The target was an anti-sigma factor antagonist from unclassified Acidobacteriota, possibly one domain of it.

Target sequence: MSAPLLIRLRSAGDVTILELSGHLVFDEGDRAFREQVTSLVSAGRNRLIVDLKNVSYMDSGGVGGLVAMFLHVVKRGGRLKLLCPSERACRVLTMTQLMSVFEVFPTEEQAIASFGLPAATAAALPMKPGKPIGA

Starting binder: SDEDEEDVRFVKELVRRILEALMDIDDEDYEAMKALLEDVDDAETKEELKESLYKILNYLKRKRPKEGFEELERLMIKFIKKLIKILEKQ

Every structure and binding outcome here came from prediction, not measurement.

## Design 1: E13K + K89R

Binder E13, on helix 1, lay against target S60 and G61, while binder K89, in a loop, only grazed target Q97. With both edited, predicted binding was weaker than for the start, which remained the running best. No reliable pose emerged, so neither edit could be singled out.

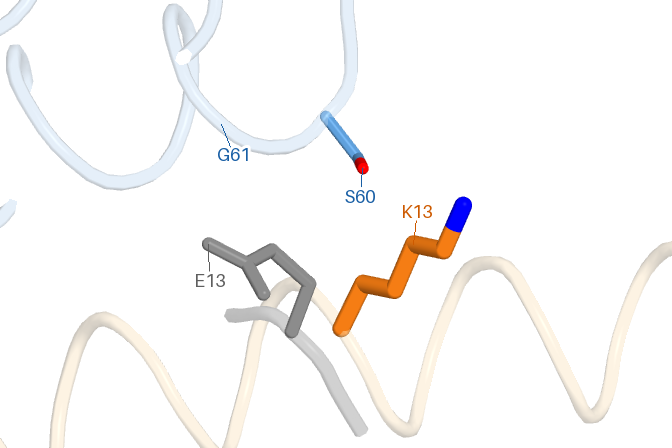
E13K near target S60 and G61, with the old side chain gray, the new one orange and target residues blue. Only one of the repeated predictions is pictured each time, with dashes for its possible hydrogen bonds; a bond that most other predictions lack is treated as absent in the text.

## Design 2: L14G

Binder L14, on helix 1, packed against target V63. The glycine version was predicted to bind far worse than the running best and could not be placed with confidence. Glycine removes the side chain and tends to destabilize helices, and either effect could have been responsible.

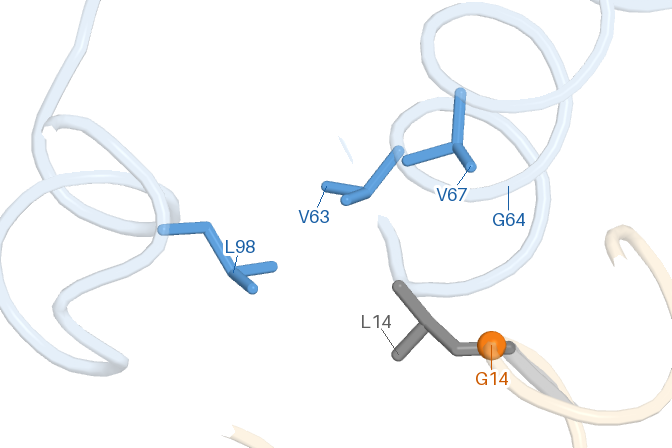
L14G laid onto the earlier design's pose, near target V63, G64, V67 and L98.

## Design 3: E71L + F79Y

On binder helix 4, E71 formed a salt bridge with target R79, and F79 sat among target V67, F70, L71, L98, V101 and F102. Predicted binding became far weaker, with no dependable pose. Burying tyrosine's hydroxyl in such a greasy patch could be costly, though this pair alone could not separate that from losing the salt bridge.

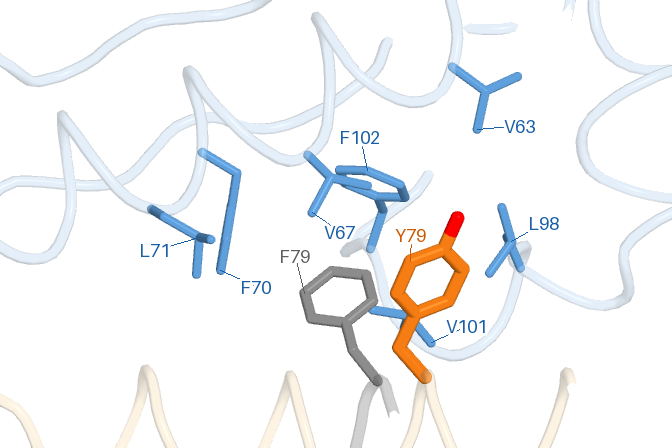
F79Y amid target V67, F70, L71, L98, V101 and F102.

## Design 4: F69M + M76E

The binder's loop residue F69 rested on target K75, and its helix 4 residue M76 on target L71. Predicted binding hardly changed, and the edits were dropped. Both new side chains only brushed those partners, and binder I25 lost target K75. Other gains may have compensated: binder A21 met target A68, while target K75 made a backbone hydrogen bond with binder L22 and a salt bridge with binder D27.

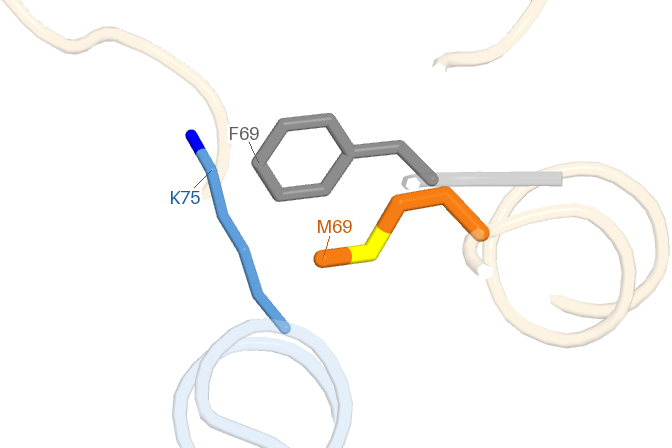
F69M beside target K75.

## Design 5: R17K

Binder R17, on helix 1, touched target G64 and formed a salt bridge with target D30, but also sat near the positive target R34. The design was predicted to bind worse than the running best, and its pose was uncertain. Lysine may have kept the repulsion from R34 while pairing less well with D30.

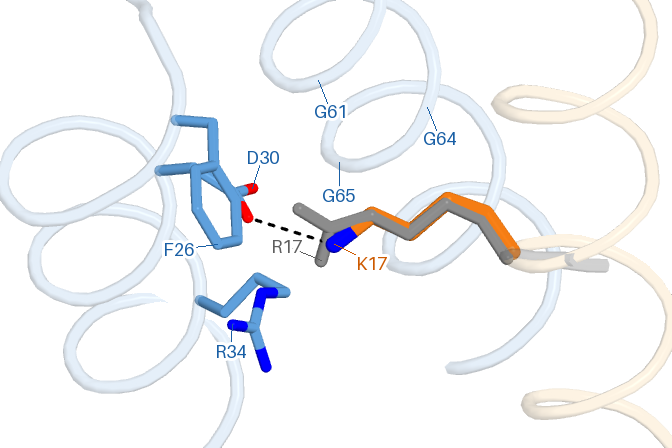
R17K near target D30, R34 and G64.

## Design 6: R17E + L75I

Here binder R17, between target D30 and R34, was reversed in charge, alongside an edit to binder L75, which packed on target F70 and V74 from helix 4. Predicted binding was stronger, and this became the running best.

E17 formed a salt bridge with target R34 and touched A68, I75 kept leucine's partners, and binder L14 shifted from target V63 to V67. Turning repulsion into attraction was a plausible cause, although neither edit was tested alone.

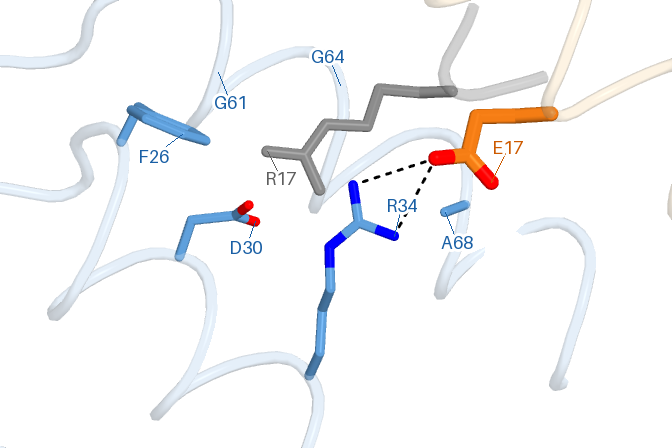
R17E near target D30, R34, G64 and A68.

## Design 7: R9K + S52A

Neither binder R9 (helix 1) nor S52 (helix 3) had a lasting contact with the target. The design was predicted to bind about as well as the running best and was not kept. The replacements also stayed off the target, which probably explained the result, though binder K78 picked up target V101.

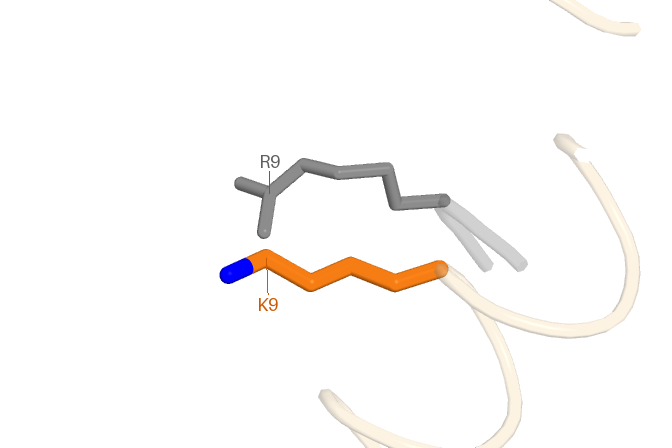
R9K, with no target residue close enough to draw.

## Design 8: F69W + F79M

Binder F69 leaned on target K75, and binder F79 occupied the hydrophobic patch around target V67, F70, L71, L98 and V101. Editing both weakened predicted binding. W69 still touched K75, but M79 fell short of L98. Binder E17 also lost target A68, while binder K78 gained a hydrogen bond to the backbone of target S100. Flexible methionine may have filled the patch less well than a ring, but tryptophan could also have contributed.

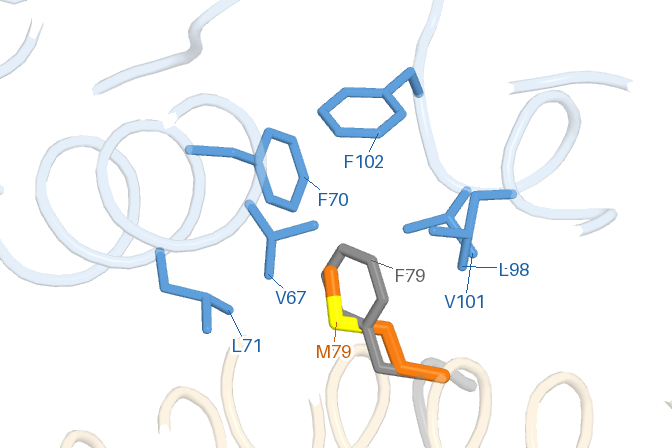
F79M among target V67, F70, L71, L98, V101 and F102.

## Design 9: A21M + I86F

Binder A21, on helix 1, scarcely reached target K75, and binder I86, on helix 4, packed on target T96. This pair was predicted to bind far better and became the running best.

M21 stretched across target L71, H72 and K75, F86 stayed on T96, and binder K78 gained target V101. Methionine probably covered surface that alanine had left open, though the larger ring at 86 may have shared the credit.

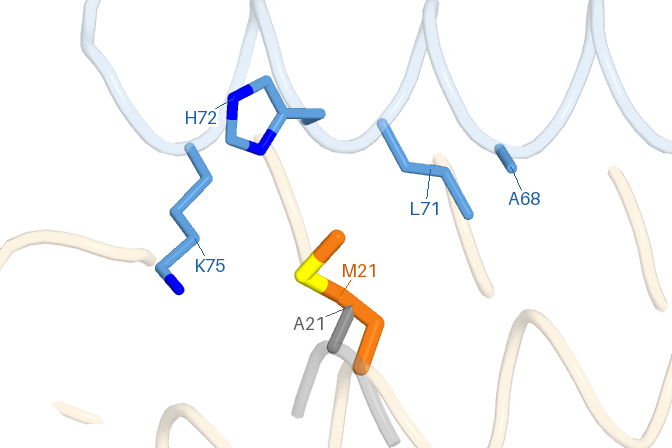
A21M near target A68, L71, H72 and K75.

## Design 10: I25M + E71K

Binder I25, on helix 1, touched target K75, and binder E71 paired with target R79. Predicted binding came out weaker than for the running best. M25 kept its contact, but K71 put a positive charge beside R79, and binder D24 lost its salt bridge to K75. Either electrostatic change might have hurt.

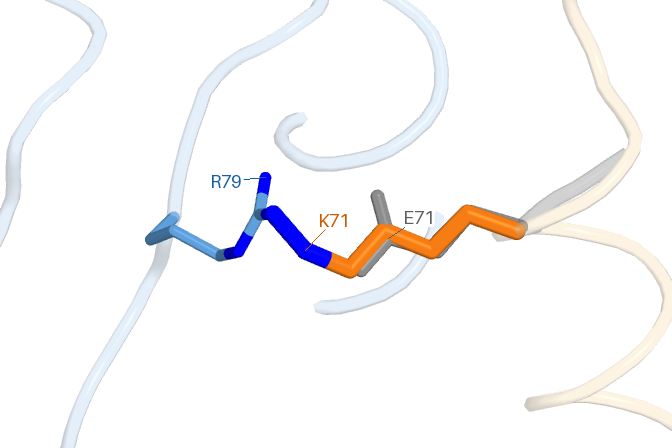
E71K beside target R79.

## Design 11: F10I + L14F

On binder helix 1, F10 contacted target S60, V63 and T96, and L14 contacted target V67. Moving the ring from one position to the other left predicted binding about level, so the running best stood.

I10 traded T96 for M95, and F14 extended to L98 and V101. Binder R9 and E17 gained contacts, but binder F79 lost target V67 and L98, and binder K78 lost V101. The new ring seemed mostly to take over surface already covered.

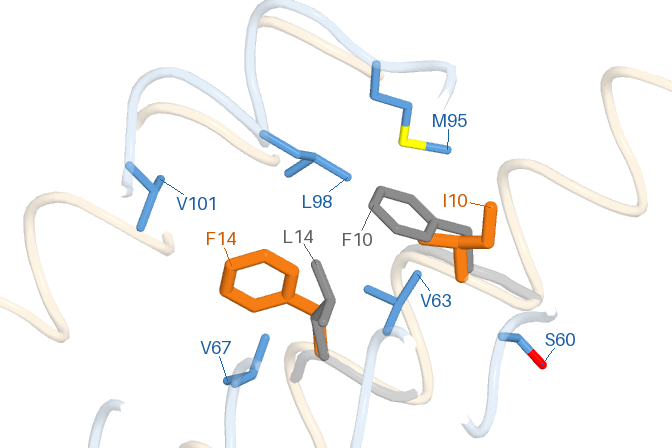
F10I + L14F, with the old binder laid onto the new pose, near target S60, V63, V67, M95, L98 and V101.

## Design 12: L14V

Binder L14, still against target V67, was edited alone. With valine, the design was predicted to bind better and took over as the running best. V14 kept V67, while on helix 4 binder L83 gained target L98 and binder F86 gained target M95. Unlike glycine, valine preserved a hydrophobic contact, and its smaller size perhaps let helix 4 settle closer.

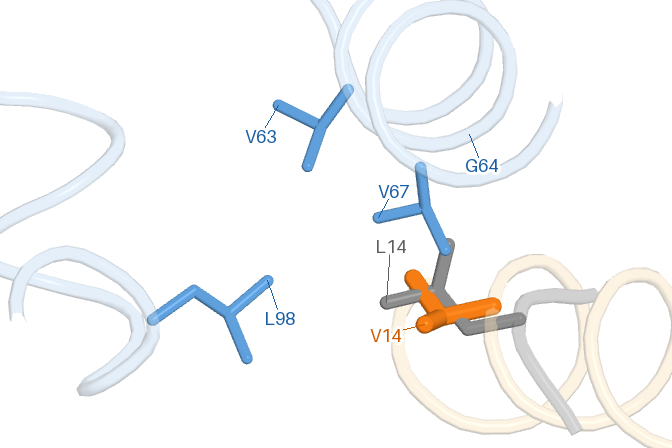
L14V near target V63, G64, V67 and L98.

## Design 13: E71L + K78R

On helix 4, binder E71 was paired with target R79, and binder K78 lay on target V101. There was no real change in predicted binding, and neither edit was retained. L71 exchanged the salt bridge for packing on target V74. R78 kept V101 and hydrogen-bonded to the backbone of target S100, perhaps too exposed to add much.

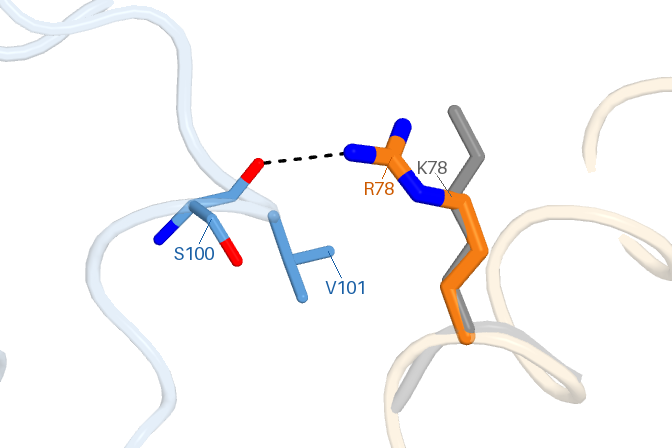
K78R beside target S100 and V101.

## Design 14: E71L

This edit alone removed binder E71's salt bridge to target R79. Predicted binding again matched the running best, which stayed in place. L71 packed on target V74, apparently a fair exchange. That pointed to F79Y as the likelier problem in design 3, although the surrounding sequence had since changed.

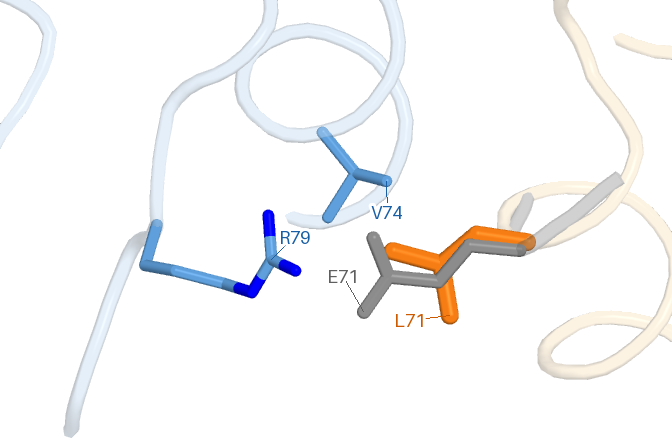
E71L near target V74 and R79.

## Design 15: E13A + M33L

Binder E13 now hydrogen-bonded to target S60, while binder M33, on helix 2, had no persistent target contact. The design was predicted to bind much as before and was set aside. A13 still touched S60 and L33 stayed clear, suggesting the hydrogen bond was dispensable. If E13K had hurt in design 1, lysine's charge or bulk was a likelier cause than losing glutamate.

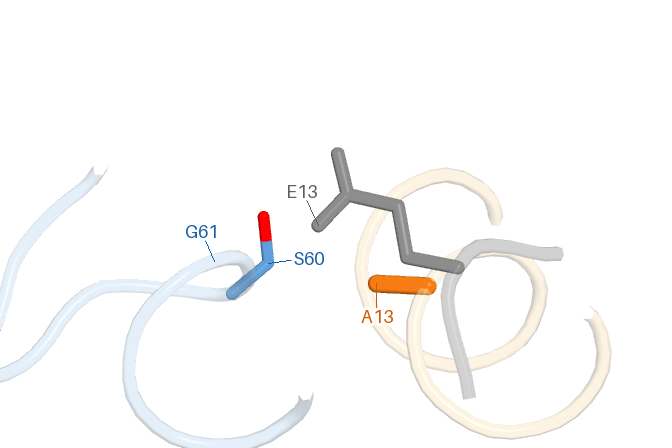
E13A beside target S60 and G61.

## Design 16: E3K + R62N

Binder E3 (helix 1) and R62 (helix 3) both lacked stable contacts with the target. Predicted binding was essentially unchanged, and the edits were not kept. Neither replacement engaged the target, so these charges probably mattered little to the interface.

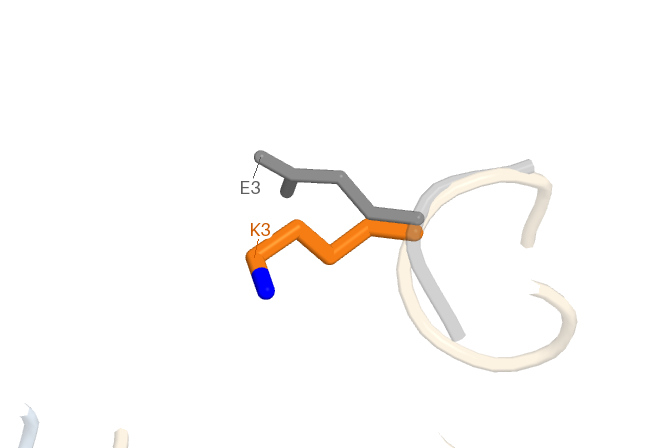
E3K, with no target residue near enough to show.

## The overall best and what the target favors

Design 12 was the overall best, carrying L14V + R17E + A21M + L75I + I86F. It had a confidently modelled interface and was predicted to bind far better than the start.

Final binder: SDEDEEDVRFVKEVVREILEMLMDIDDEDYEAMKALLEDVDDAETKEELKESLYKILNYLKRKRPKEGFEELERIMIKFIKKLIKFLEKQ

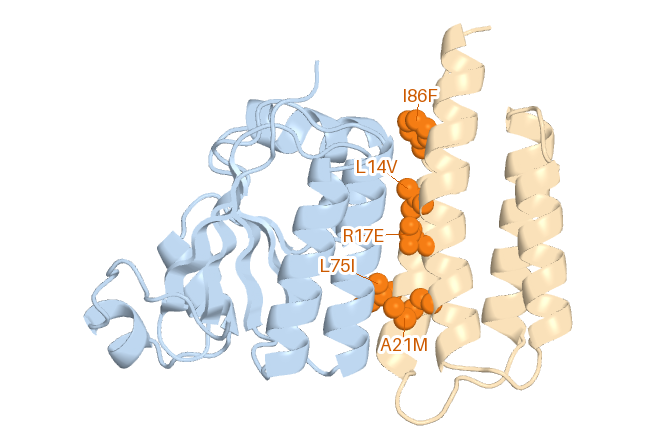
The final complex, with the target pale blue, the binder pale orange and side chains that differ from the start as orange spheres.

The predictions favored a hydrophobic face built from binder helices 1 and 4. At its center was F79, against target V67, F70, L71, L98, V101 and F102, with a compact valine at binder 14 nearby. The largest gain paired a long nonpolar side chain at 21, over target L71, H72 and K75, with an aromatic at 86, by target T96. Binder F10, L72, I75 and L83 completed the packing.

At the rim, the predictions favored acids facing the target's basic residues: binder E17 at R34 and D24 at K75. Position 71 accepted glutamate or leucine, and 13 glutamate or alanine, while edits away from the interface did little.

The clearest things to avoid were glycine at binder 14 and lysine at 17. Tyrosine or methionine at 79 and lysine at 13 or 71 also accompanied weaker predicted binding, though each was tested only alongside another edit.